Designing an antibody against a Psychrobacter mobile element protein

The surface this binder covers is a helical stretch with polar and greasy side chains, the short loop leading into it, and a positively charged region near the N-terminus. It belongs to a mobile element protein from Psychrobacter, and the sequence shown may be just one domain.

Target: MTKKIRTYSTEFKGEAVKKIADNNGNVSATAKQLGIAMQTLSNWQNKANECKLVGTKQYDPELMAIIEENKRLKRDLKVAQEEREILNEEG

Starting antibody Fv: VH: EVQLVESGGGLVQPGGSLRLSCAASGFTLSSYFIHWVRQAPGKGLEWVAYIFPNMGMTDYADSVKGRFTISADTSKNTAYLQMNSLRAEDTAVYYCSRNGDDGDDDDGMAYWGQGTLVTVSS VL: DIQMTQSPSSLSASVGDRVTITCRASQAINYALAWYQQKPGKAPKLLIYAADDLESGVPSRFSGSGSGTDFTLTISSLQPEDFATYYCQSYFSNYTFGQGTKVEIK

Backbone model:
Amino acid sequence: MTKKIRTYSTEFKGEAVKKIADNNGNVSATAKQLGIAMQTLSNWQNKANECKLVGTKQYDPELMAIIEENKRLKRDLKVAQEEREILNEEG
Amino acid sequence: EVQLVESGGGLVQPGGSLRLSCAASGFTLSSYFIHWVRQAPGKGLEWVAYIFPNMGMTDYADSVKGRFTISADTSKNTAYLQMNSLRAEDTAVYYCSRNGDDGDDDDGMAYWGQGTLVTVSS
Amino acid sequence: DIQMTQSPSSLSASVGDRVTITCRASQAINYALAWYQQKPGKAPKLLIYAADDLESGVPSRFSGSGSGTDFTLTISSLQPEDFATYYCQSYFSNYTFGQGTKVEIK
């Protein structure tokens, strides 16, 4: 049984984004040519524009580490705020 | 947590206008496809429009092209559907929705609001 | 634009039955197909994405199959809470829902 492959290599993502430029920025046409969903390629291009797509020259691993730490800090803040609200309601 | 809350529905006469809002929380709205999907009473689901603000992308169903405009205000983390020249057949519950995120972005609409009712009647 | 045709439009089945719903796209959509469940008065709920990937929190009795133009949603053992309307939806190049399949429990 042949398994569907949806995990895309970093090389494929990089080449797919480059192909958008080769197609004059036409994401929909490029996605159709590559046999992938238009929204998937659009999301890759958006990530590349933000230096977040592995497989492109713009990828910035230090930026990605900062983003992940910020997400962790925001979650911790939300939990701490909820704990404070519980304590205030008990007071 | 990801939440979408629609508002702005109501009763309007044919030919009138209405603006719906989709307020997003728990994520940055401009980084995602945001959709409007409608459902007429007793009928199926109909996709209406999307916006992807960071990519400057919008699209519309043929049934609403030229009458509806989707937009976003990133400072309010909110999408809008401006509905003009309303017709009786636009009567529906309007949902906003966002795609899921499993790392490779090959997802369906994983997040939905509870909907807002638009009634177009004389 | 891509059109989606579901079959059947409705069905009745008993608890424990295997239920199969089919969806046909008017042109190839690769794996870009989702299945939704909707109960009266509620927003749709994503069950399956990418034709055969189960959304988190969805019971394993639900499964999807197919690629290209022909797709199937299967409920392996129908439960009372599965009484709902089911929609397929293409998201390959444009966004189109099937007309829905109403599943009634006998």

Every structure and binding effect described here is computed, and none is measured. The prefixes H: and L: mark the antibody's heavy and light chains, while unprefixed residues belong to the target. Numbering runs sequentially along each chain. Each candidate is made from the best design so far and compared with it.

Does L:F92T, in CDR-L3, damage binding to the target? Prediction: it does, severely. The phenylalanine lies against G35, I36 and A37 and forms a backbone-to-backbone hydrogen bond with M38. With threonine, no reliable bound structure emerges. A short, polar side chain probably cannot cover this loop as a broad ring does.

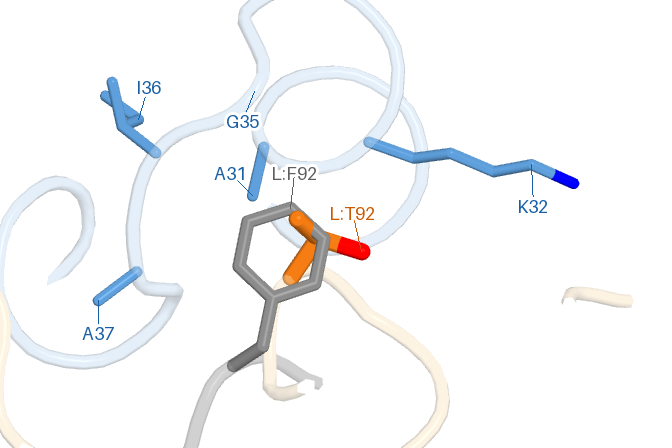
L:F92T beside target residues G35, I36 and A37, with the old side chain gray, the new one orange and the target blue. Only one of the repeated predictions is pictured each time, with dashes for its possible hydrogen bonds; the text follows the consensus of the predictions, so the two can differ.

Which way does binding move with L:N30G, in CDR-L1? Prediction: downward. The asparagine hydrogen-bonds to the backbone of G35, whereas glycine makes no lasting contact. Elsewhere, H:D107 takes over hydrogen bonding to T40 from H:D106, and L:Y95 comes away from M38. The asparagine seems to help anchor the target's loop.

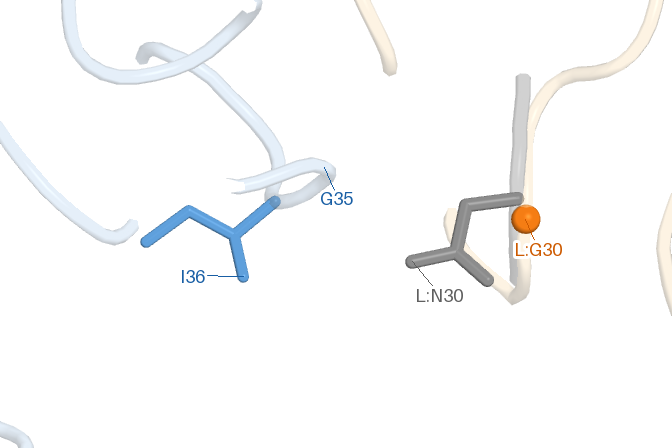
L:N30G near target residues G35 and I36.

True or false: together, H:D105Y in CDR-H3 and L:S93Y in CDR-L3 change binding very little? Prediction: true. The original residues only graze T40 and M38, respectively. H:Y105 rests against R6 and hydrogen-bonds to its backbone, L:Y93 meets K32, and L:Y31 gains contacts from T2 to K4. The added contacts bring no clear advantage, so the starting design stays.

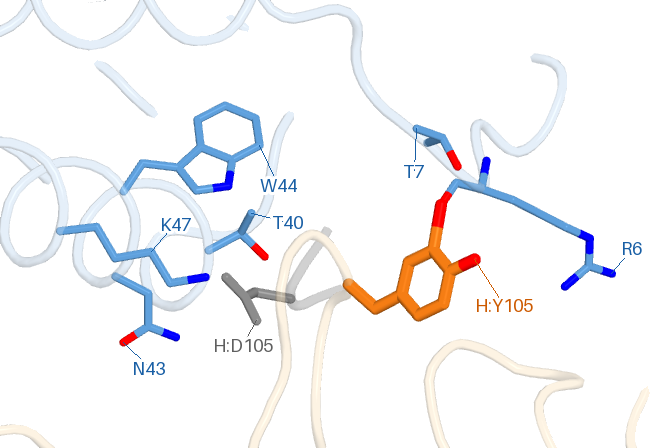
H:D105Y with target residues including R6, T40 and N43.

Should we worry that L:F92D might wreck binding? Prediction: yes, binding becomes far worse. The phenylalanine's hold on G35 through M38 gives way to an uncertain placement of the antibody. Aspartate, like threonine, is small and polar, which suggests that this loop needs a large nonpolar partner.

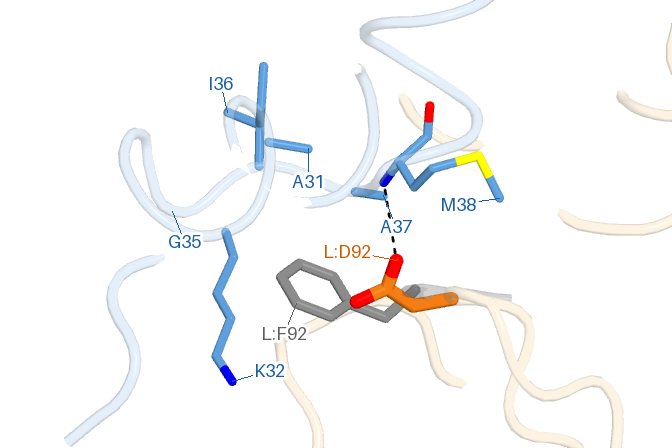
L:F92D beside target residues G35, I36, A37 and M38.

Do H:F33L in CDR-H1 and H:F52L in CDR-H2 harm binding? Prediction: they do, greatly. H:F33 covers M38, Q39 and S42, and H:F52 continues along the helix over S42, N43 and N46. The double leucine variant has no dependable binding position. Leucine is greasy but lacks a flat ring face, which may matter here, though neither mutation can be blamed individually.

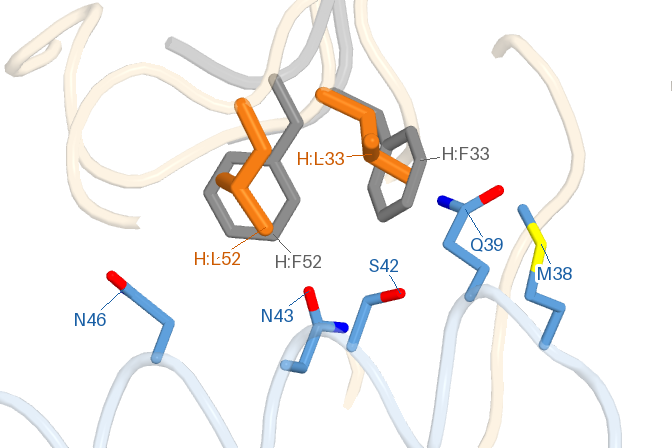
H:F33L and H:F52L along target residues M38, Q39, S42, N43 and N46.

In which direction do H:G108S in CDR-H3 and L:A32G in CDR-L1 send binding? Prediction: sharply downward. H:G108 has no persistent contact and L:A32 only brushes A37, yet the mutated antibody cannot be placed with confidence. The contacts do not explain this. Adding or removing glycine may alter the shapes these loops adopt.

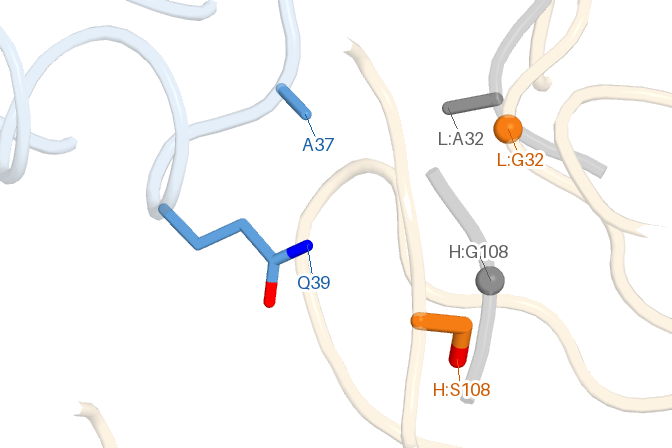
H:G108S and L:A32G near target residues A37 and Q39.

Is it true that H:S31A in CDR-H1, paired with H:F52M, makes little difference? Prediction: no, binding deteriorates. Position H:31 touches the helix only lightly with either side chain. Methionine at H:52 keeps the packing against N46 but gives up S42 and N43. H:N54 also loses its hydrogen bond to E50, while H:M57 gains V27. Thinner coverage of the helix is a plausible cause, although the mutations are not separated.

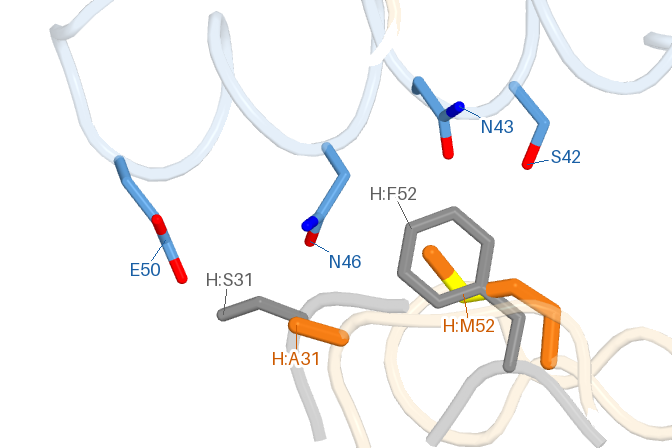
H:F52M and H:S31A with target residues S42, N43, N46 and E50.

Is there reason to fear for binding with H:M55Y in CDR-H2 and L:Y31E in CDR-L1? Prediction: yes, it worsens dramatically. Beforehand, the methionine lies against Q45 and N46 and the tyrosine against K4. Afterward, no trustworthy complex appears. A rigid ring may fit poorly on the helix, or glutamate may be a poor substitute for tyrosine's packing, despite the lysine nearby.

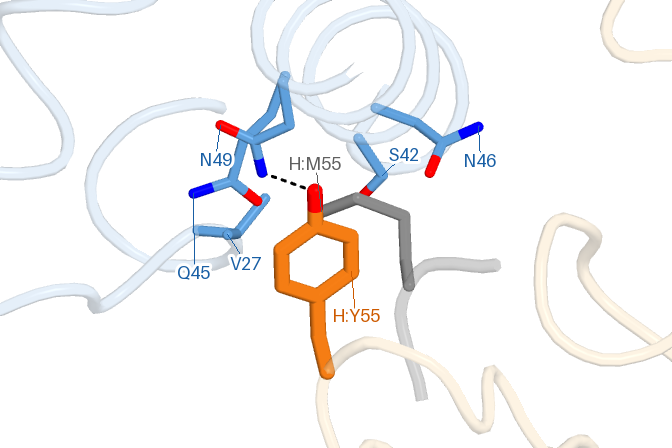
H:M55Y near target residues Q45, N46 and N49.

Does H:M55N on its own hurt binding? Prediction: it does, by a wide margin. The packing on Q45 and N46 is again replaced by an unresolved binding position, and this time a single mutation is responsible. Although those target residues are polar, methionine's flexible, nonpolar chain probably fits against their carbon portions better than a short amide can.

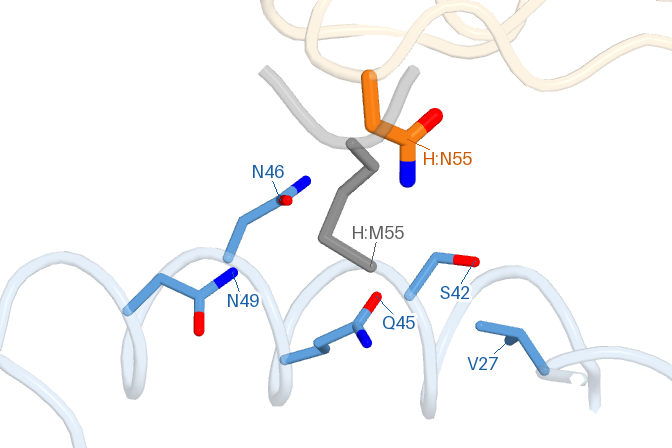
H:M55N near target residues S42, Q45 and N46.

Where does binding go when H:F52L is combined with L:D53N in CDR-L2? Prediction: down. Leucine only skims S42 and N46, where phenylalanine packs, and neutral asparagine gives up the aspartate's salt bridge with R6. H:S31 gains a backbone hydrogen bond to N46 and H:D104 a salt bridge with K47, but H:D106 lets go of T40 and L:Y95 of M38. Every candidate lacking H:F52 fares worse, which hints that the ring matters, but each also carries another mutation.

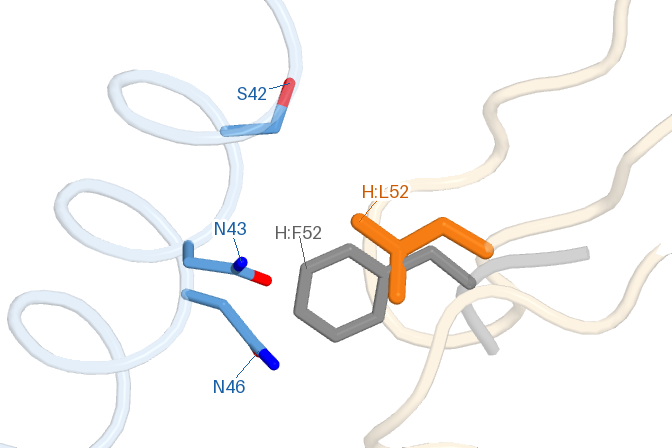
H:F52L beside target residues S42, N43 and N46.

True or false: L:D52Y, in CDR-L2, leaves binding much as it is? Prediction: false, binding improves. The aspartate packs against K4 and forms a salt bridge with it, while tyrosine settles on I5. H:D102 now supplies a salt bridge to K4 and H:D104 packs against that lysine, though L:D53 loses its bridge to R6. The likely benefit is that greasy I5 gains a ring to lean on while K4 still has an acidic partner. This candidate becomes the best design so far.

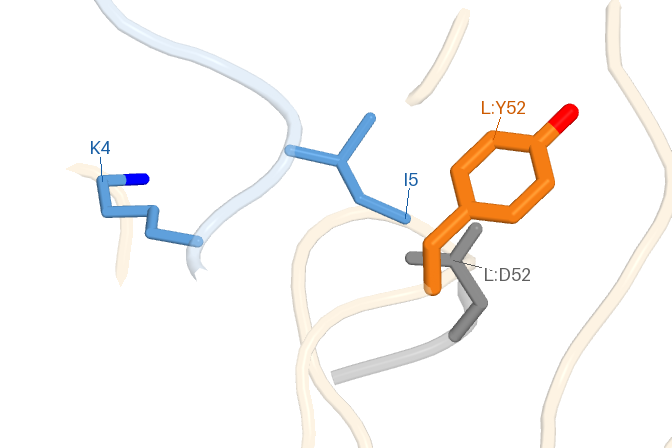
L:D52Y beside target residues K4 and I5.

Should we be concerned about making H:G103D and H:D107S together in CDR-H3? Prediction: no, they enhance binding. Where glycine only grazes K13, H:D103 hydrogen-bonds to it through its own backbone. H:S107 retains the backbone hydrogen bond to Q39, and H:D105 gains one to N43. Since these bonds use the backbone, moving the negative charge may help by resettling the loop, though the credit belongs to the pair. Both mutations are carried forward with L:D52Y.

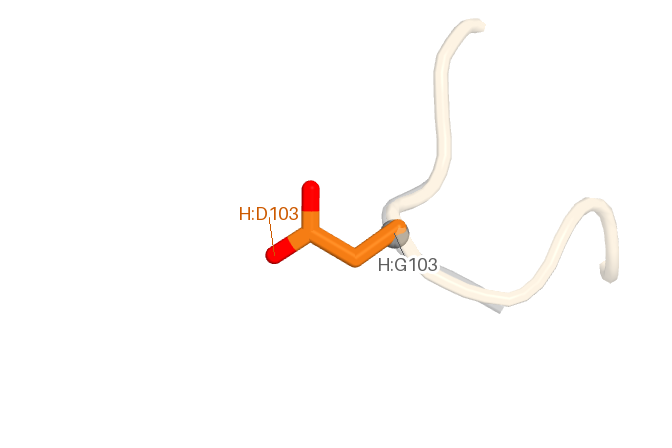
H:G103D, with no target residue near enough to be drawn.

Does L:Y95F, in CDR-L3, weaken binding? Prediction: it does not, and binding holds steady. Removing the hydroxyl trades a hydrogen bond to Q39 for packing against M38 and Q39. H:H35 now hydrogen-bonds to Q39 and H:D104 to the backbone of Y8, while L:Y91 loses its packing on Q39. These exchanges appear to balance, and the tyrosine is kept.

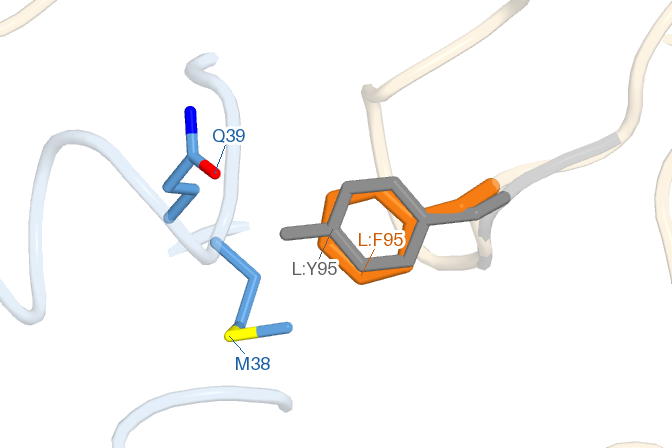
L:Y95F beside target residues M38 and Q39.

Which way does L:S56L, in CDR-L2, shift binding? Prediction: neither way, as it stays about level. Serine has no regular partner, whereas leucine reaches R75, outside the main site, and H:F33 adds packing on N43. Such a peripheral contact seems to be worth little, so the mutation is not adopted.

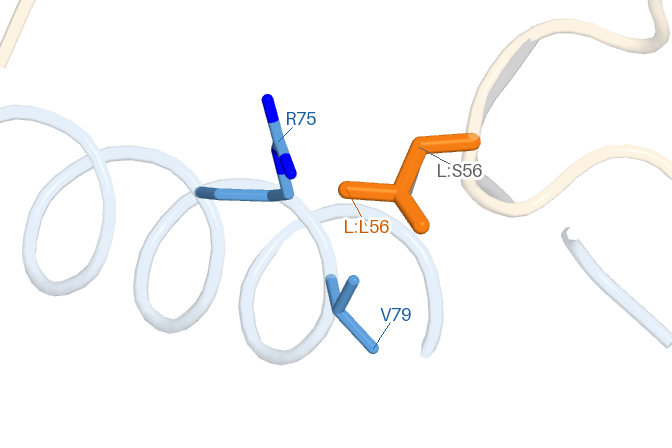
L:S56L near target residues R75 and V79, with the old binder overlaid on the new pose.

True or false: H:D103E, in CDR-H3, has little effect on binding? Prediction: true. Glutamate keeps the negative charge but only brushes K4 and K13, and the backbone hydrogen bond to K13 disappears. That particular bond therefore seems dispensable. The aspartate stays.

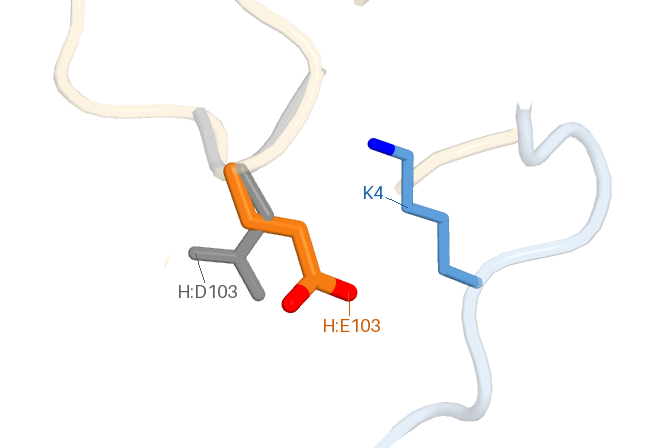
H:D103E near target residue K4.

The best design overall carries L:D52Y, H:G103D and H:D107S. It is predicted to bind far better than the starting antibody, with moderate confidence in the modelled interface.

Final antibody Fv: VH: EVQLVESGGGLVQPGGSLRLSCAASGFTLSSYFIHWVRQAPGKGLEWVAYIFPNMGMTDYADSVKGRFTISADTSKNTAYLQMNSLRAEDTAVYYCSRNGDDDDDDSGMAYWGQGTLVTVSS VL: DIQMTQSPSSLSASVGDRVTITCRASQAINYALAWYQQKPGKAPKLLIYAAYDLESGVPSRFSGSGSGTDFTLTISSLQPEDFATYYCQSYFSNYTFGQGTKVEIK

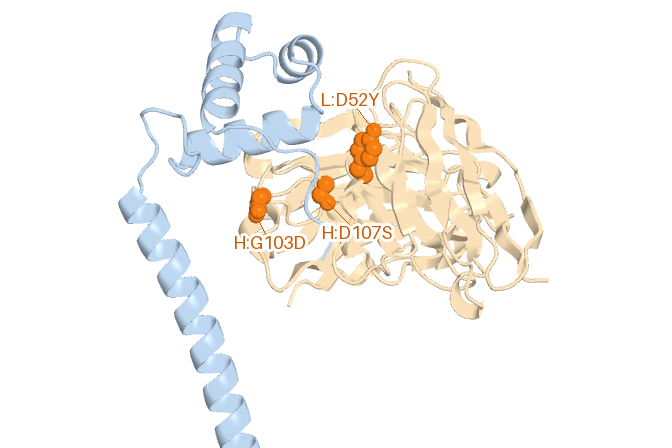
The whole final complex, with the target pale blue, the binder pale orange and the side chains that differ from the start as orange spheres.

What does this target want from a binder? On the G35 to A37 loop, the predictions favor a large nonpolar ring at L:92 and a hydrogen-bonding asparagine at L:30. Along the helix from M38 to N46, they favor methionine at H:55 and, on evidence from paired mutations only, phenylalanines at H:33 and H:52. Either tyrosine or phenylalanine serves at L:95, beside Q39.

Near the N-terminus, the predictions favor tyrosine at L:52 against I5. The surrounding lysines meet an acidic CDR-H3, with H:D102 pairing with K4, H:D104 with K4 and K13, and H:D105 with K47. That loop does better with aspartate at H:103 and serine at H:107 together, and it tolerates glutamate at H:103.

The predictions argue against small polar residues at L:92 or H:55, glycine at L:30, and the combination of H:G108S with L:A32G, even though those last positions hardly touch the target. They also give little reason to add bulky side chains at the rim merely to make more contacts.